The starting design was an 87-residue minibinder that laid its second and third helices against a PadR family transcriptional regulator from the TACK group.

Target sequence: MIAMCGGKNCSHGGGCHGEERHICLKEVPVRGLLHLFILSLVKNGYVYGAEIYRALREKCGVEAPKALIYGLLRRMEHAGLIASSWDVEGGGPARRKYVISEEGLDYLKDSVENLRKAKGLIDILLTGNMGKQA

Starting binder: MSDEELRELFMRAVERVVERFLRRYDPGDPERAERLEEAMEEAIDKVANGFVKEYAARTGRSEEEVEDLILGYLEMFLDELEEAARQ

All structures and binding changes described here were computed, not measured in the laboratory.

The binder's second helix crossed the target's Pro65, Lys66, Ala67 and Leu68. Its third helix set leucines against target Lys66 and Tyr70, and turned acidic side chains toward target Arg54, Arg74 and Arg96. Each mutant was made from the best design so far, called the template, and all mutations were in the binder.

The first mutant was Asp45Ser/Leu74Val/Asp79Val/Glu82Gln. In the template, Asp45 and Leu74 met target Lys66, Asp79 paired with target Arg74 and Arg96, and Glu82 engaged target Arg74 and His78. With these mutations in place, predicted binding fell sharply, and no reliable pose emerged. Removing acids from a basic interface was a plausible cause, although the individual effects could not be separated.

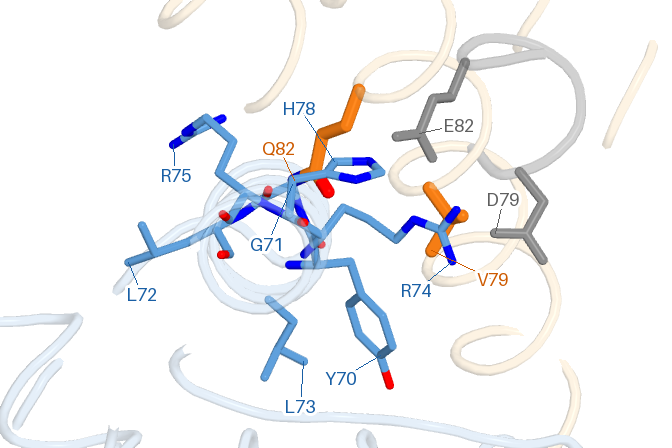
Glu82Gln and Asp79Val, laid onto the template's pose near target Tyr70, Arg74 and His78, with old side chains gray, new ones orange and target residues blue. Each close-up shows one of several predicted models, with close polar atoms joined by dashes; the discussion ignores those that don't recur across predictions.

Asp45Gln replaced an aspartate that rested on target Pro65 and held target Lys66 by a salt bridge and a backbone hydrogen bond. On evaluation, it hurt predicted binding severely. The binder could no longer be placed with certainty, suggesting that a longer, neutral amide could not stand in for the short carboxylate.

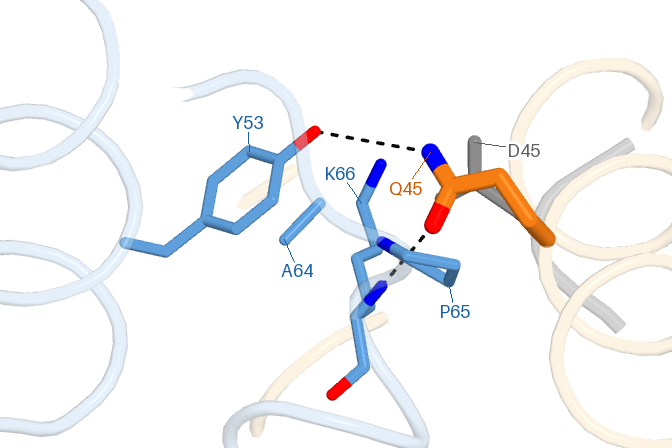
Asp45Gln beside target Pro65 and Lys66.

Glu82Arg reversed the charge of a residue that paired with target Arg74 and hydrogen-bonded to target His78. Its effect was to lower predicted affinity. The new arginine lay against target Arg74, so repulsion probably replaced attraction, and a salt bridge gained between binder Glu41 and target Arg75 did not compensate.

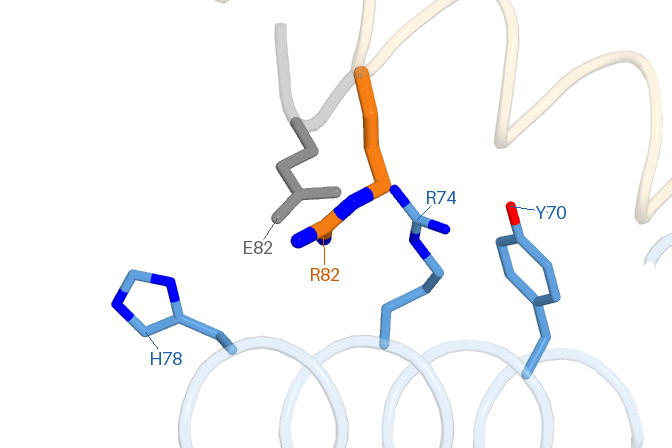
Glu82Arg with target Tyr70, Arg74 and His78.

In Glu41His/Ile44Met/Asp68Lys/Leu78Tyr, the original Glu41 and Asp68 had paired with target Arg31 and Arg54 respectively, while Ile44 touched target Ala67 and Leu78 target Tyr70. The prediction classed the set as affinity-reducing. The pose shifted, and although His41 and Met44 kept their packing and Tyr78 bonded to the backbone of target Ala67, the ion pairs at positions 41 and 68 vanished. Their loss may have outweighed the new contacts.

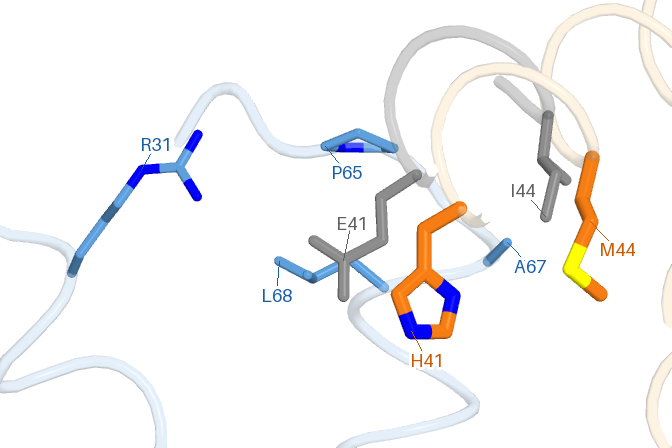
Glu41His and Ile44Met near target Arg31, Ala67 and Leu68.

Leu74Val, now alone, shortened a side chain that leaned on target Lys66. Afterward the binder was predicted to hold the target far more loosely than the template did, with no dependable pose. Valine has less reach than leucine and suits a helix less well, and either property could have been responsible.

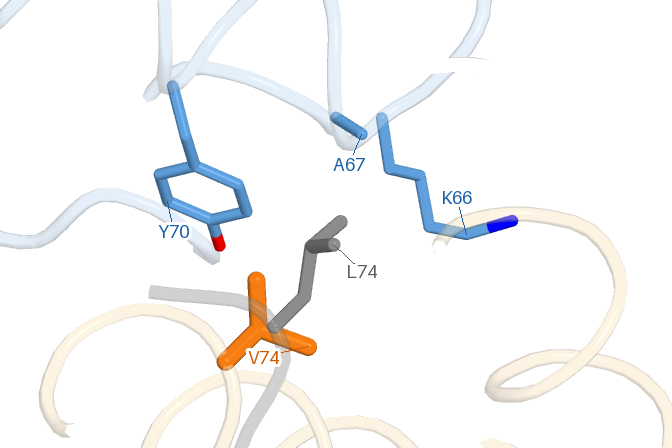
Leu74Val beside target Lys66, Ala67 and Tyr70.

Glu64Arg changed a glutamate that lay against target Arg54 and formed a salt bridge with it. With arginine in place, predicted binding rose, and this mutant became the template. Arg64 stayed against target Arg54 despite their like charges, so the local chemistry did not explain the gain. New contacts elsewhere, from Leu74 to target Tyr70 and from Asp79 to target Trp86, may have contributed.

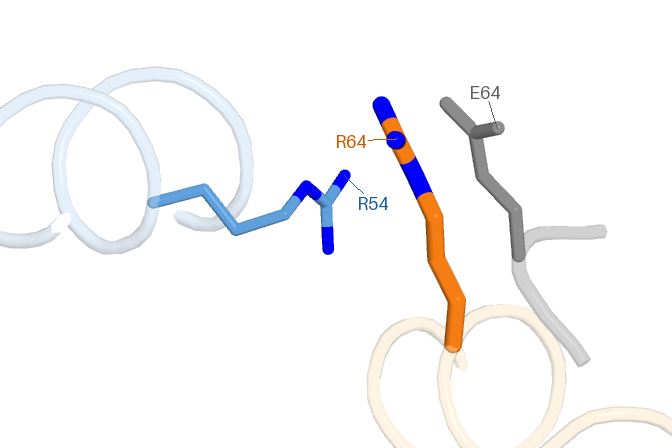
Glu64Arg next to target Arg54.

Asp68Val/Leu71Phe/Leu78Ile/Glu82Ile ran along the third helix, where Asp68 and Glu82 paired with target Arg54 and Arg74 respectively and both leucines touched target Tyr70. When evaluated, the combination hurt predicted binding. In a shifted pose, Val68 met target Ala50 and Phe71 reached target Gly49, Tyr53 and Ile69, but Ile82 had no lasting partner. The added nonpolar contact apparently did not repay the lost salt bridges.

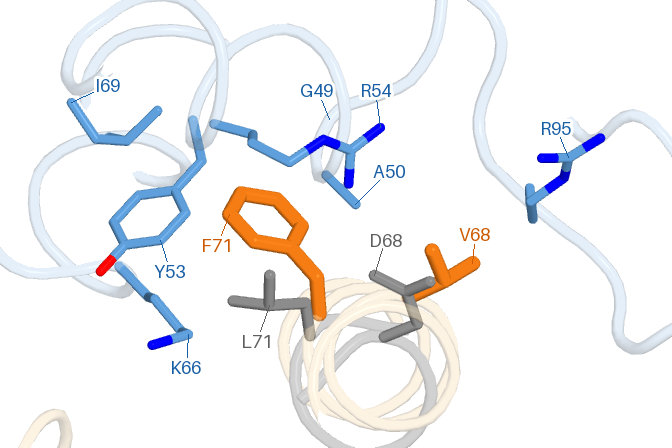
Leu71Phe and Asp68Val among target Ala50, Tyr53, Arg54 and Lys66.

Gly72Thr put a side chain at a third-helix position that had no consistent contact with the target. It raised predicted affinity and joined Arg64 in the template. Thr72 settled against target Trp86, probably filling space that glycine had left empty beside the indole ring. Elsewhere, binder Glu41 regained its salt bridge to target Arg31.

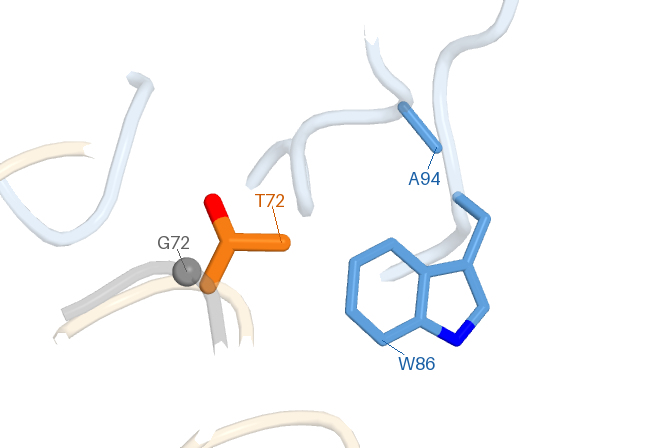
Gly72Thr with target Trp86 and Ala94.

Next came Glu42Leu/Asp45Glu/Met76Phe/Leu78Asp. Glu42 had grazed target Pro65, Asp45 had held target Lys66, Met76 had rested on target Trp86, and Leu78 on target Tyr70 and Arg74. The set was computed to be strongly affinity-reducing. Glu45 kept the aspartate's bonds and Asp78 paired with target Arg74, yet binder Thr72 and Glu75 lost touch with target Trp86. A longer acid at 45 or a charge replacing the leucine at 78 might have been costly, but neither was isolated.

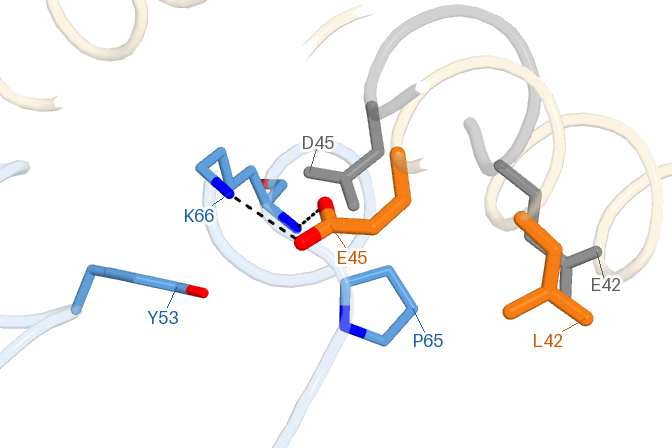
Asp45Glu and Glu42Leu near target Pro65 and Lys66.

Ala48Gly/Asn49Asp/Asp68Asn/Glu75Asp altered Ala48 and Asn49 beside target Lys66, Asp68 opposite target Arg54, and Glu75 among target Tyr70, Trp86, Arg96 and Tyr98. The resulting binder was predicted to hold on about as tightly as the template, which was retained. Asp49 now paired with target Lys66 and Asp75 with target Arg74 and Arg96, whereas Asn68 kept only a hydrogen bond and Gly48 lost contact. Gains and losses may have cancelled.

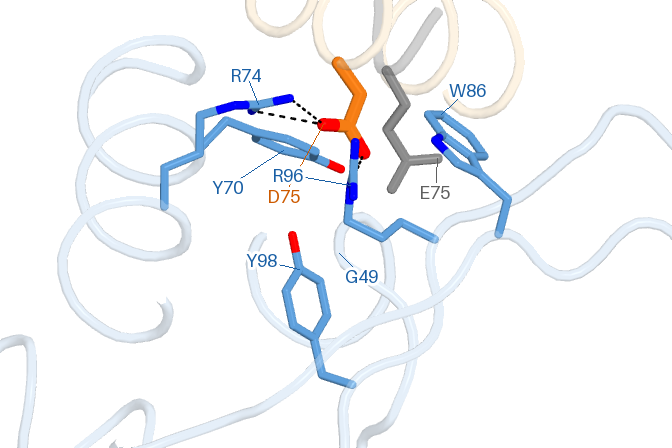
Glu75Asp among target Tyr70, Arg74, Trp86 and Arg96.

Glu34Arg affected a second-helix residue with no stable partner on the target. With it in place, predicted binding stayed level, and it was not kept. Arg34 approached target Arg31, which lost its salt bridge to binder Glu41, suggesting that this ion pair mattered little.

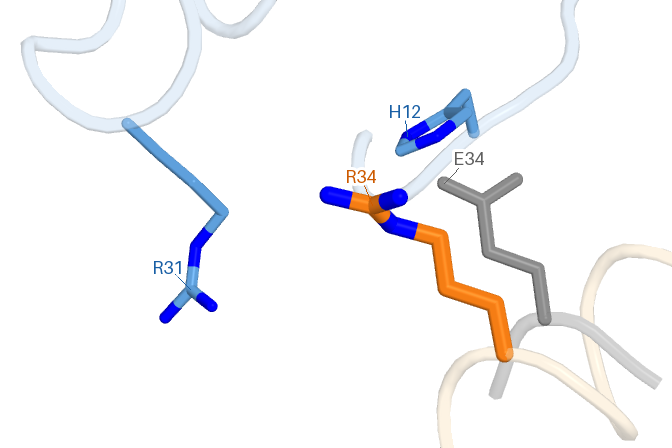
Glu34Arg near target His12 and Arg31.

Glu37Lys reversed a charge that had paired with target Arg75. On evaluation it neither helped nor hurt predicted binding, and the template stood. Lys37 sat near the same arginine without evident penalty, perhaps because water screens charges at the rim of an interface.

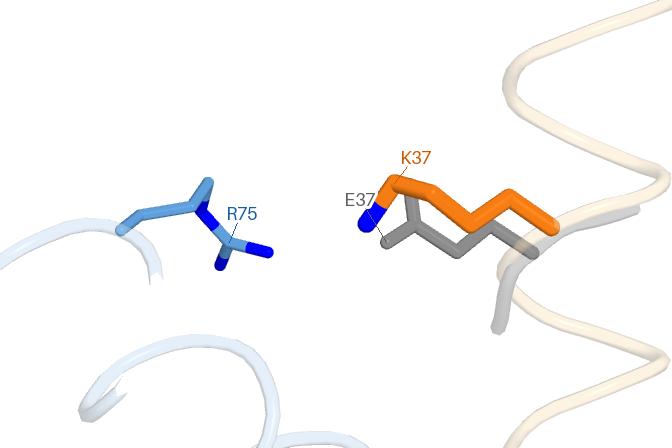
Glu37Lys opposite target Arg75.

Glu82Gln, on its own, neutralized the glutamate that bonded to target Arg74 and His78. This lowered predicted affinity. Gln82 merely brushed the arginine, and since glutamine nearly matches glutamate in shape, the charge had probably held the original contacts together.

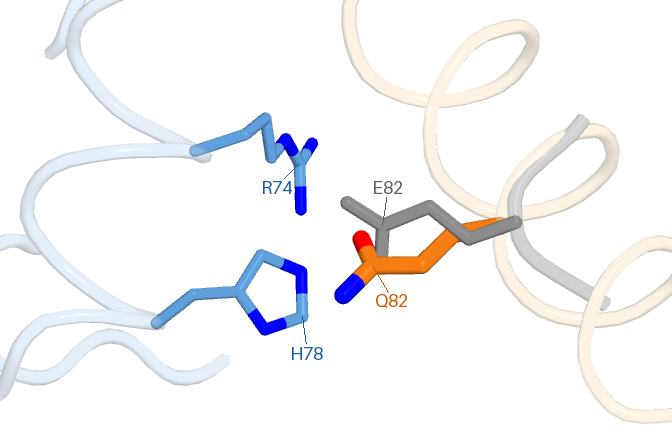
Glu82Gln with target Arg74 and His78.

Glu37Gln removed the charge from the binder's partner for target Arg75. It was classed as affinity-neutral in the prediction and was not carried forward. Gln37 only skimmed the arginine, which again suggested that this salt bridge was dispensable.

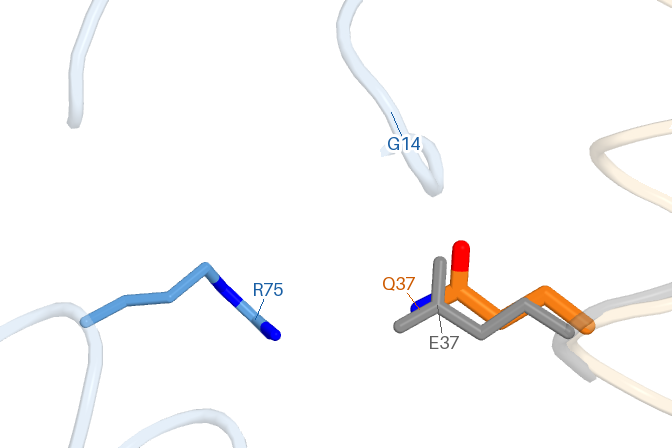
Glu37Gln near target Gly14 and Arg75.

Glu82Phe put an aromatic ring where the carboxylate had engaged target Arg74 and His78. After this change, the modelled grip was far looser than the template's. Phe82 lay on target Arg74 without polar bonds, and binder Thr72 and Glu75 came away from target Trp86, so the disturbance may have spread along the helix.

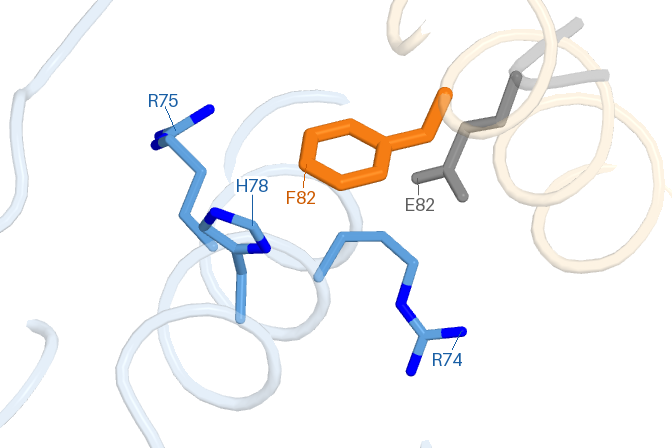
Glu82Phe beside target Arg74, Arg75 and His78.

Glu82Trp replaced the same partner of target Arg74 and His78 with a larger ring. With tryptophan in place, predicted binding stayed about level, and the template kept its glutamate. Trp82 also lay on target Arg74, but here the contacts with target Trp86 survived. Indole generally interacts with cations better than a phenyl ring does, which might have offset the lost salt bridge.

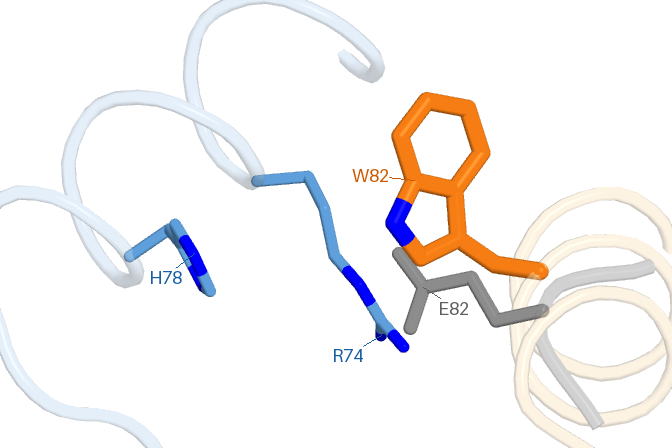
Glu82Trp beside target Arg74 and His78.

Leu78Gln introduced a polar group where leucine had nestled against target Tyr70 and Arg74. Evaluation showed that it hurt predicted binding. Gln78 hydrogen-bonded to that arginine and to the tyrosine's backbone, but binder Asp45 and Glu82 lost their salt bridges. The site seemed better served by nonpolar packing than by extra hydrogen bonds.

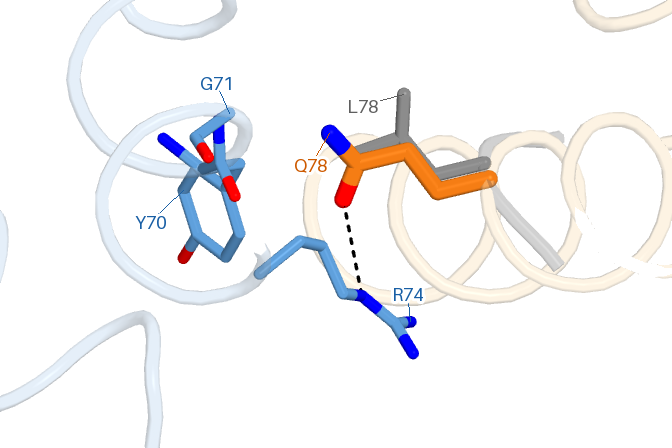
Leu78Gln with target Tyr70, Gly71 and Arg74.

In Glu37Lys/Glu38Ala/Glu41Asp/Glu75Asp, Glu37 had paired with target Arg75, Glu38 and Glu41 had met target Arg31, and Glu75 had hydrogen-bonded to target Tyr98 while lying against target Tyr70, Trp86 and Arg96. The set was predicted to be affinity-enhancing, and all four mutations entered the template. Lys37 and Ala38 made no lasting contact, and Asp41 rested on target Pro65, Ala67 and Leu68. Asp75 bridged target Arg74 and Arg96, while binder Thr72 gained a hydrogen bond to the backbone of target Ala94. The new ion pairs may have helped, but Asp75 had also appeared in a mutant with unchanged predicted binding and could not be credited alone.

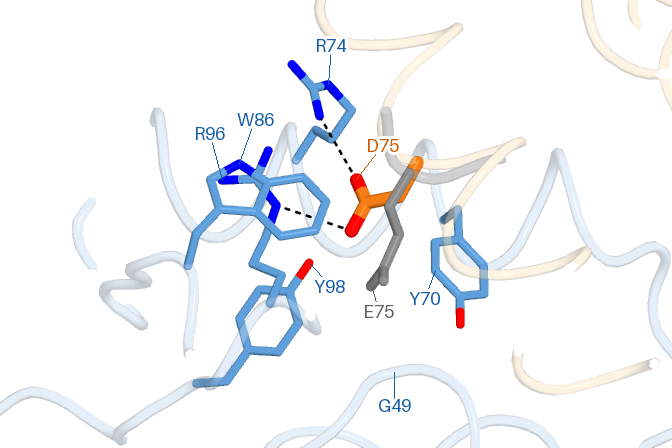
Glu75Asp with target Tyr70, Arg74, Trp86, Arg96 and Tyr98.

Asp75Met exchanged that aspartate, with its links to target Arg74 and Arg96, for a nonpolar side chain. It lowered predicted affinity greatly. Met75 touched only target Tyr70, and binder Leu78 parted from target Arg74. Despite its aromatic lining, this site appeared to need a carboxylate to balance its arginines.

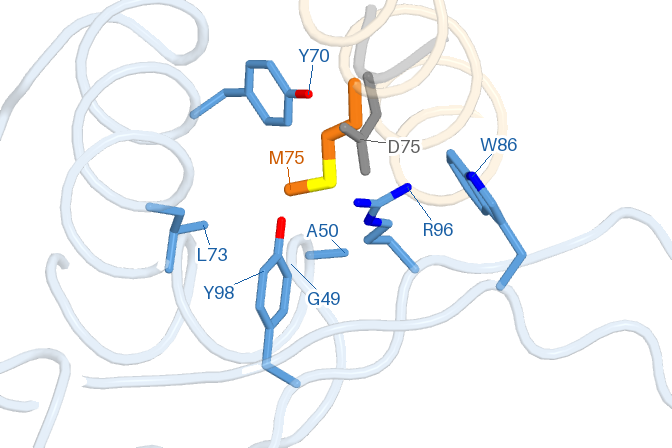
Asp75Met among target Tyr70, Trp86, Arg96 and Tyr98.

The best design was therefore Glu37Lys/Glu38Ala/Glu41Asp/Glu64Arg/Gly72Thr/Glu75Asp, which had a confidently modelled interface and was predicted to bind far better than the starting design.

Final binder: MSDEELRELFMRAVERVVERFLRRYDPGDPERAERLKAAMDEAIDKVANGFVKEYAARTGRSEREVEDLILTYLDMFLDELEEAARQ

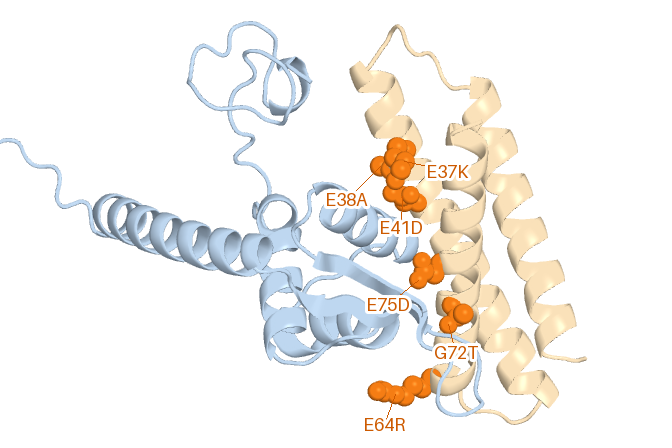
The whole final complex, with the target pale blue, the binder pale orange and the side chains that differ from the start as orange spheres.

Against this target, the predictions favored acids on a few basic residues, with nonpolar packing between them. On the binder's second helix, that meant aspartate at 45 against target Lys66. On the third, it meant an acid at 75 and glutamate at 82 facing the patch around target Arg74 and Arg96, alongside Asp79, which was never changed alone. Leucines were favored at 74 and 78, against target Lys66 and Tyr70, as was threonine at 72 beside target Trp86. Not every salt bridge counted: charge at binder positions 34 and 37 made little difference, and arginine outperformed glutamate at 64. The substitutions to avoid were glutamine at 45 or 78, valine at 74, methionine at 75, and arginine, glutamine or phenylalanine at 82, where only tryptophan, among the replacements tried, matched the acid.